An arginine stood on one helix of the target, offering a positive charge just a turn away from an exposed isoleucine and leucine. That mix of charge and grease was our site, on the Xcc1710-like domain-containing protein from Acidithiobacillus.

Here was the target: MKLHLQRDAHRNVIHAYGPQGIVIHGENYGQGLLVGAEWLHSPWGPEHADALEFSHFDEVVTRRPDIVLLGTGKHLHFPLELLRALRAAGLAVEVMDTSAACRTYNILLAEDRMVIAALLPPLA

And here was the starting design, an 87-residue minibinder: DELEELLRRVFGDSPEAEIFARIILEAIDELIDEDLSEDEFVDAVFREVFREMVRRGLSPFFFFGGLPYEEEVELVEFLRRRLRARQ

Here is the predicted structure of the unmutated complex.
Amino acid sequence: MKLHLQRDAHRNVIHAYGPQGIVIHGENYGQGLLVGAEWLHSPWGPEHADALEFSHFDEVVTRRPDIVLLGTGKHLHFPLELLRALRAAGLAVEVMDTSAACRTYNILLAEDRMVIAALLPPLA
Amino acid sequence: DELEELLRRVFGDSPEAEIFARIILEAIDELIDEDLSEDEFVDAVFREVFREMVRRGLSPFFFFGGLPYEEEVELVEFLRRRLRARQ
Repeated sequence: MKLHLQRDAHRNVIHAYGPQGIVIHGENYGQGLLVGAEWLHSPWGPEHADALEFSHFDEVVTRRPDIVLLGTGKHLHFPLELLRALRAAGLAVEVMDTSAACRTYNILLAEDRMVIAALLPPLA
Repeated sequence: DELEELLRRVFGDSPEAEIFARIILEAIDELIDEDLSEDEFVDAVFREVFREMVRRGLSPFFFFGGLPYEEEVELVEFLRRRLRARQ
């Protein structure tokens, strides 16, 4: 899916996502990634949502975003105990499959919200 | 009609499907004459849908997070066809 949010060269806009991964600034990320407007970490996280742990979000907690989008891979996963812990740490977390997270991330970025997307690969 | 059927497939026979369809159609009406490319139009419609849901006190995350990849593709194709058919 090709995404078309008008961006300057400095912000991490998601340009495409699909079976091969997630494309940002012409670079394809086939592994999990943690992305905000001006920073990105890849590889990030486990291969599957079942192995997500609080420690995967240490940098997210430190950055204190307005909202966190957790993309759980090809299918939606609700890691309830993890979500409770993240929310108790003060994070506003929305959980969805990775495809939905990519589009929602770009929308929030365009609305000048401090968003971090924690994205497992679209096929995970 | 086509849009409502798509949204009922995703969200069920519920008031939400009708409301989301109206919000999308209203966003289309606001943006269809703005001389946008197809890609710019799709992006602008989704941004306006997000903003309108916030204005109404609806969760944009319920809508965008509840829309599976294949149905998102169908919605994008619907928007592109609508732009191409404008008079």

Every structure and outcome you will meet was predicted by computer, and none came from an assay. Each trial changed the template, meaning the best design so far, and was compared with it. Mutations were always in the binder.

## Trial 1: Asp39Glu and Phe63Pro

Asp39 was hydrogen-bonded to the target's His4, while Phe63 had no lasting target contact. With both mutated, the design was predicted to bind far worse, and could not be placed reliably. Proline may have disrupted the binder's fourth helix, though this pair alone could not settle the blame.

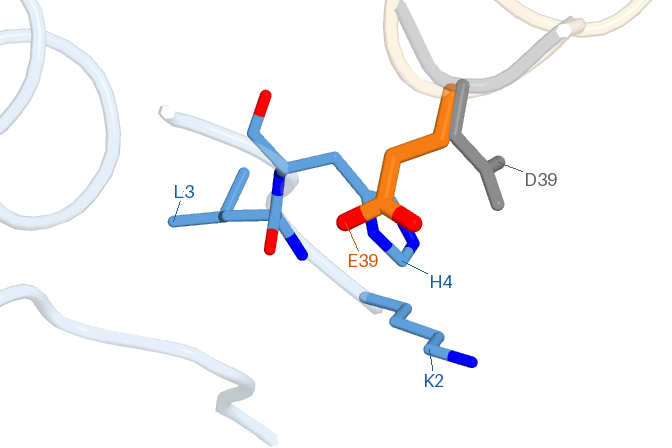
Asp39Glu, overlaid on the template's pose near Lys2, Leu3 and His4, with the old side chain gray, the new one orange and target residues blue. Here and below, any dashes link polar atoms that lie close in one sampled model; the description keeps to bonds found in a majority of the models.

## Trial 2: Phe64Leu

Phe64 rested against the target's Ile107. On mutation, the modelled interface improved. Leucine reached both Thr104 and Ile107, and the binder's Phe50 gained contact with Glu111. A smaller, flexible hydrophobic side chain probably fitted this helix face more snugly. This became the template.

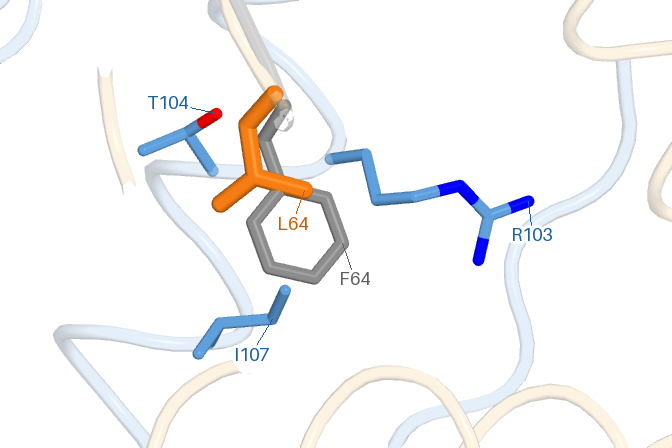
Phe64Leu beside the target's Arg103, Thr104 and Ile107.

## Trial 3: Glu72Asp

Glu72 formed a salt bridge with our arginine, the target's Arg103, hydrogen-bonded to Tyr17 and touched Met1. Shortening it left predicted binding about the same. Aspartate lost some packing but kept both polar links, which apparently mattered more. The template stayed.

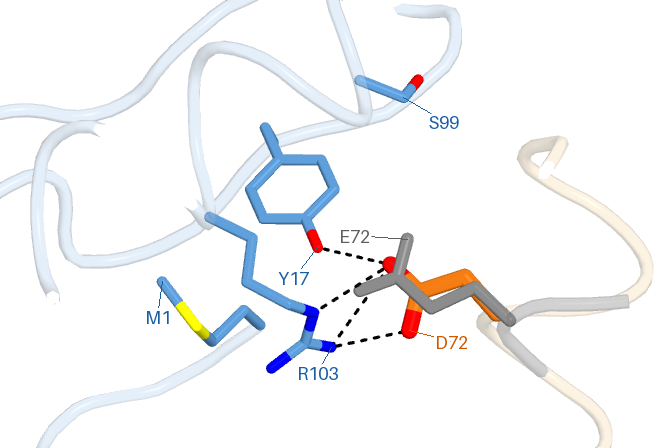
Glu72Asp with the target's Met1, Tyr17, Ser99 and Arg103.

## Trial 4: Phe50Tyr

Phe50 lay across the target's Ile107, Leu108 and Glu111. The tyrosine version was expected to be a stronger binder. Its ring kept those contacts and added a hydrogen bond to Arg113, so the hydroxyl seems to have found a polar partner at the edge of the hydrophobic patch. It was carried forward.

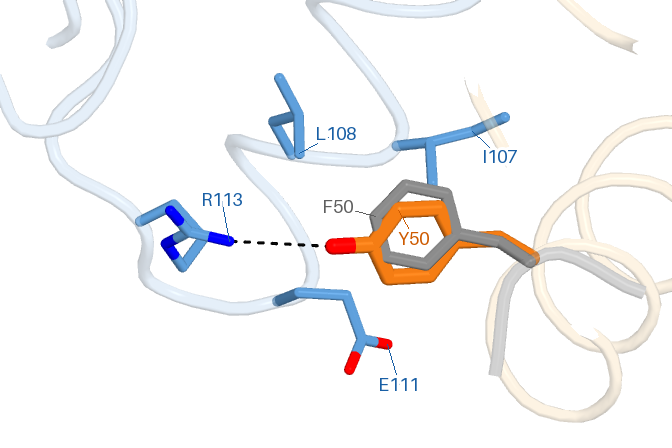
Phe50Tyr against the target's Ile107, Leu108, Glu111 and Arg113.

## Trial 5: Glu70Asp

Glu70 made no persistent contact with the target. The modelled interface was essentially unchanged by the mutation. Aspartate found no partner either, which probably explains the indifference, and the template kept glutamate.

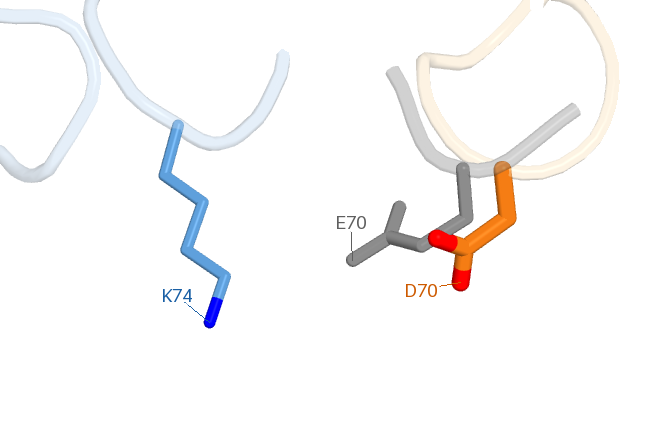
Glu70Asp with the target's Lys74.

## Trial 6: Tyr69His and Glu72Asp

Tyr69 leaned on the target's Tyr17 and Ser99, while Glu72 engaged Tyr17 and Arg103. Together, the mutations were predicted to bind better, and both entered the template.

His69 touched Met1, Tyr17 and Leu123 and hydrogen-bonded to Tyr17. Asp72 gave up its own bond to Tyr17 but held Arg103. Elsewhere, the binder's Phe46 gained Ile107, and its Asp43 lost a salt bridge to Arg103. Since Glu72Asp had been neutral earlier, the compact, polar histidine ring plausibly helped, but it was never tried alone.

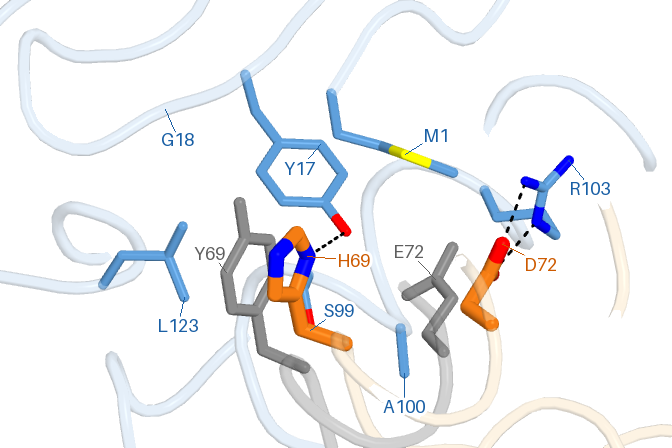
Tyr69His and Glu72Asp among target residues including Met1, Tyr17, Arg103 and Leu123.

## Trial 7: Leu64Val

Leu64 sat against the target's Thr104 and Ile107. With valine there, the modelled interface deteriorated sharply, leaving no dependable arrangement. Valine is shorter and branches next to the backbone, so it may have lacked reach and suited the helix poorly. Leucine stayed.

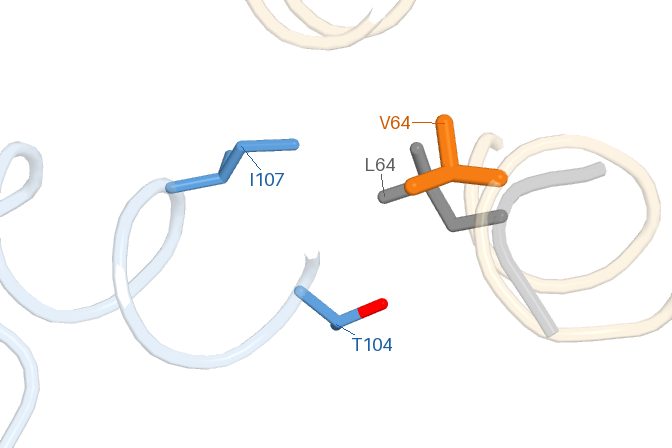
Leu64Val facing the target's Thr104 and Ile107.

## Trial 8: Leu64Thr

Next, that same leucine, on the target's Thr104 and Ile107, became threonine. This was expected to be a much weaker binder, with its position uncertain. Threonine shares valine's shape and adds polarity, again suggesting a need for a longer hydrophobic side chain.

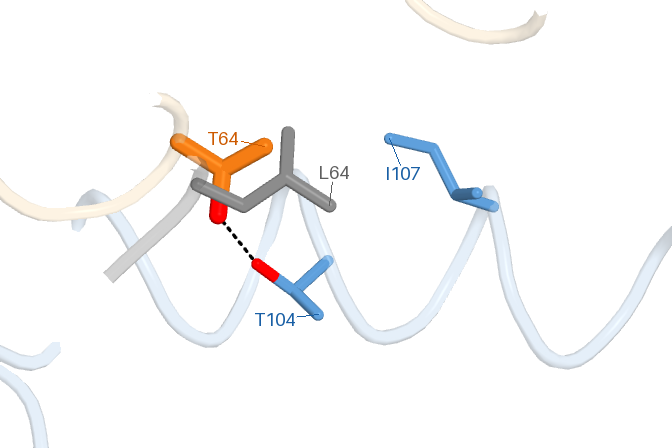
Leu64Thr next to the target's Thr104 and Ile107.

## Trial 9: Asp72Leu

Asp72 held the salt bridge to the target's Arg103. The leucine variant was predicted to bind far worse, and no trustworthy complex emerged. Either acid had served here, so the missing negative charge was the likely cause.

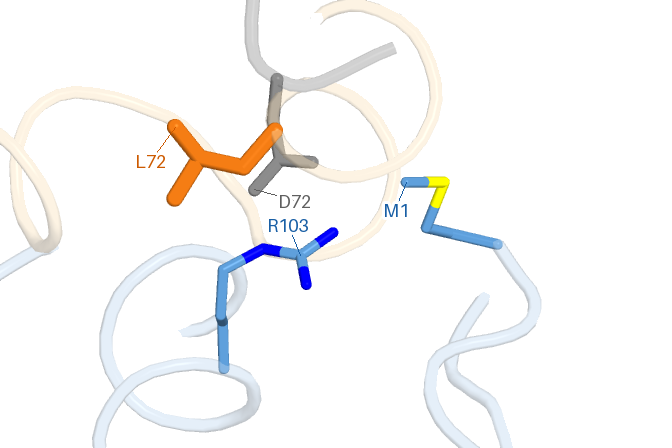
Asp72Leu, superimposed on the template's pose, near the target's Met1 and Arg103.

## Trial 10: Phe61Gly and Val73Leu

Phe61 nestled among the target's Ile67, Glu94, Thr104 and Leu108, and Val73 touched Met1. The modelled interface deteriorated severely, with no clear placement. Glycine removes the whole ring and loosens helices, making it my main suspect, although Val73Leu may have contributed.

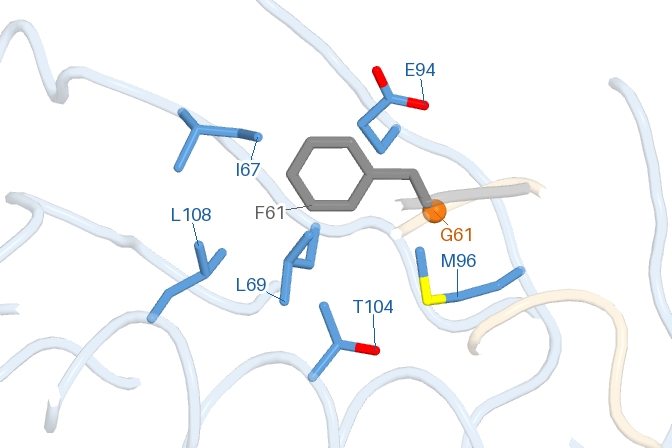
Phe61Gly, laid onto the template's pose, amid target residues including Ile67, Glu94, Thr104 and Leu108.

## Trial 11: Phe46Leu and Phe61Trp

Phe46 covered the target's Arg103 and Ile107, while Phe61 occupied the site around Ile67 and Leu108. A far weaker binder was expected from this pair, which docked unreliably. Tryptophan may have been too bulky, or leucine too small; we could not separate the two.

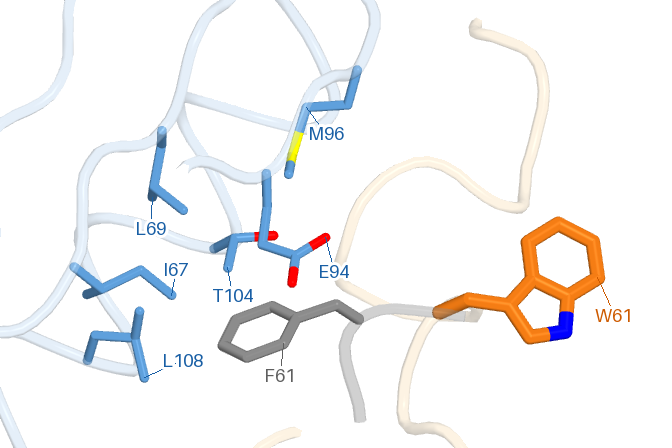
Phe61Trp with target residues including Ile67, Leu69, Met96 and Leu108.

## Trial 12: Tyr50Arg and Asp72Leu

Tyr50 spanned the target's Ile107, Leu108, Glu111 and Arg113, and Asp72 paired with Arg103. Predicted binding was much worse, without a settled geometry. Asp72Leu had done as much by itself, so we learned little about arginine at position 50.

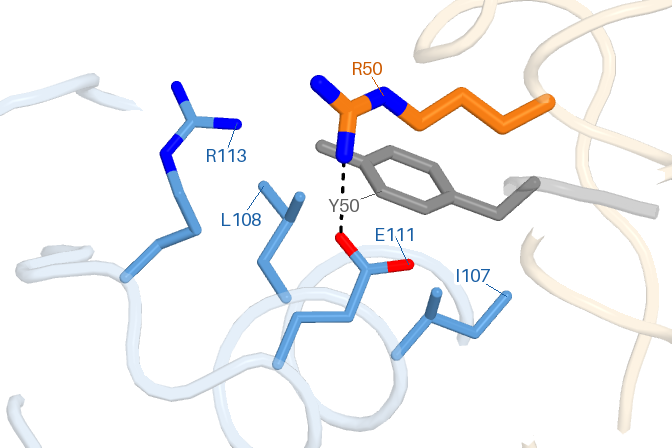
Tyr50Arg by the target's Ile107, Leu108, Glu111 and Arg113.

## Trial 13: Arg47Gln

Arg47 made a salt bridge with the target's Glu111 and hydrogen-bonded to the backbone of Ala110. With glutamine, the modelled interface held roughly level. The new side chain hydrogen-bonded to Glu111 and the backbone of Ile107, apparently making up for the lost charge. The template retained arginine.

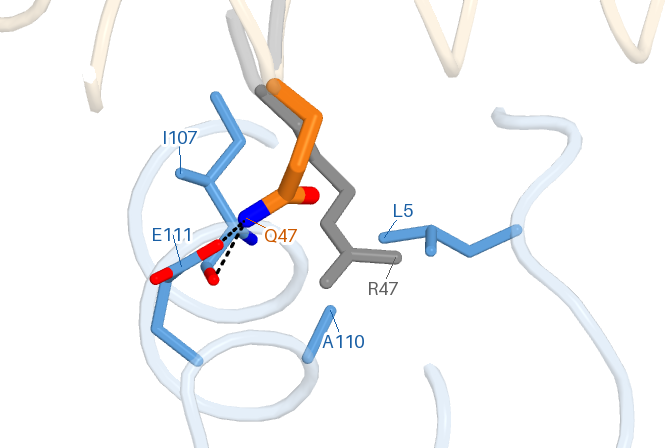
Arg47Gln near the target's Leu5, Ile107, Ala110 and Glu111.

## Trial 14: Arg51Glu and Leu64Phe

Arg51 also formed a salt bridge with the target's Glu111, and Leu64 met Thr104 and Ile107. This combination was predicted to bind far worse and could not be positioned convincingly. Phenylalanine at 64 had been workable at the start, so I suspect repulsion between the new glutamate and Glu111, though that mutation was never isolated.

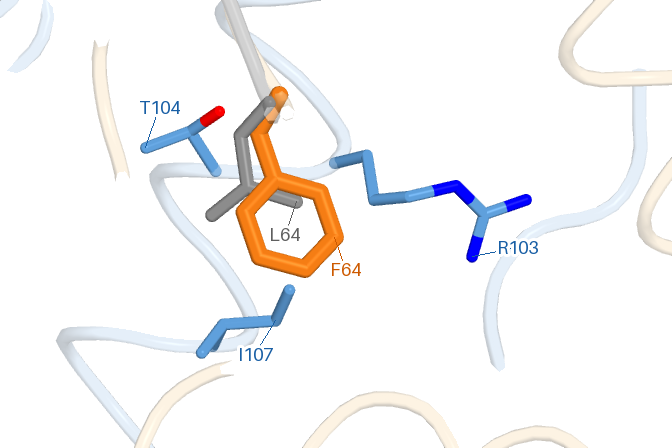
Leu64Phe, overlaid on the template's pose, beside the target's Arg103, Thr104 and Ile107.

## Trial 15: Phe61Lys

This time Phe61, lodged among the target's Ile67, Glu94, Thr104 and Leu108, was mutated alone. The modelled interface deteriorated drastically, and no credible complex remained. Despite Glu94 nearby, this largely hydrophobic site probably could not trade a fitted ring for a charge.

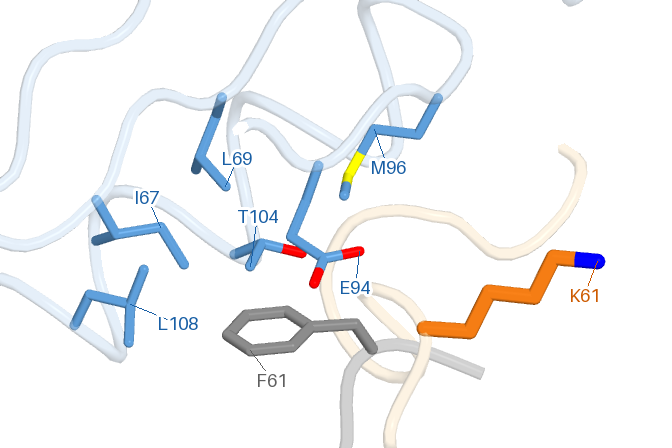
Phe61Lys, superimposed on the template's pose, with target residues including Ile67, Glu94, Thr104 and Leu108.

## Trial 16: Val73Ile

Val73 touched only the target's Met1. The isoleucine variant was expected to bind about equally well. It kept that contact, and its extra carbon seemed to add little beside the chain's end. Valine stayed.

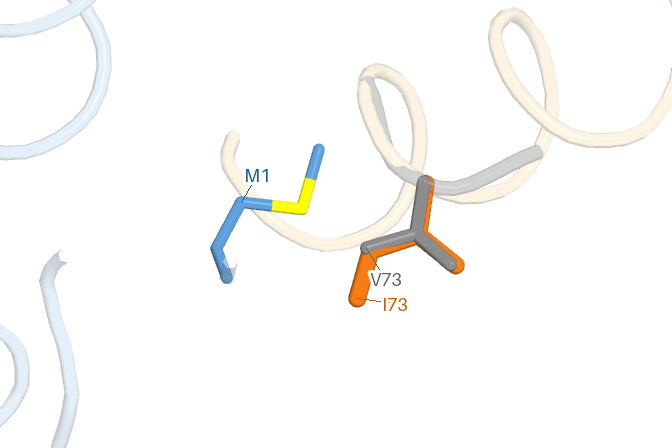
Val73Ile beside the target's Met1.

## Trial 17: Asp39Glu

In this template, Asp39 formed a salt bridge with the target's Lys2. Lengthening it made no real difference to predicted binding. Glutamate touched Leu5 instead, and the template was kept. That tolerance pointed to proline as the likelier trouble in trial 1, although the template had since changed.

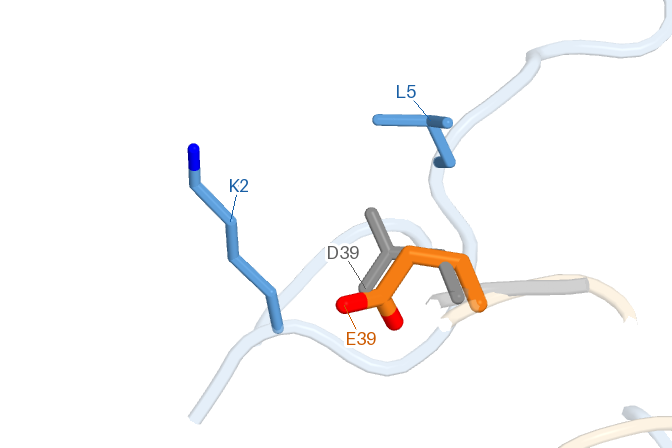
Asp39Glu with the target's Lys2 and Leu5.

## What the predictions favored

The best design came from trial 6 and carried Phe50Tyr, Phe64Leu, Tyr69His and Glu72Asp. It was predicted to bind far better than the start, with a confidently modelled interface.

Its sequence was: DELEELLRRVFGDSPEAEIFARIILEAIDELIDEDLSEDEFVDAVFREVYREMVRRGLSPFFFLGGLPHEEDVELVEFLRRRLRARQ

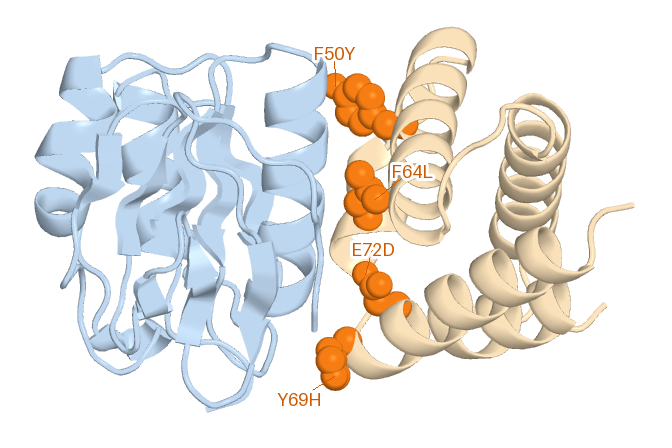
The final complex, with the target pale blue, the binder pale orange and side chains that differ from the start as orange spheres.

So what did this target want? The predictions favored a hydrophobic center: binder Phe61 among the target's Ile67, Thr104 and Leu108, Leu64 on Thr104 and Ile107, and Tyr50 lying across Ile107 and Leu108 with its hydroxyl available to Arg113. Phe46 also covered Ile107, though its importance was not tested separately.

Around that center, they favored polar partners: an acid at binder position 72 for the target's Arg103, histidine at 69 by Tyr17 when paired with Asp72, and arginine or glutamine at 47 for Glu111, alongside Arg51. Positions 39, 70 and 73 tolerated conservative swaps.

The clearest things to avoid were short, beta-branched side chains at 64, lysine at 61 and a hydrophobic replacement for the acid at 72. On weaker evidence from paired mutations, the predictions also discouraged proline at 63, glycine or tryptophan at 61, and a negative charge at 51 facing the target's Glu111.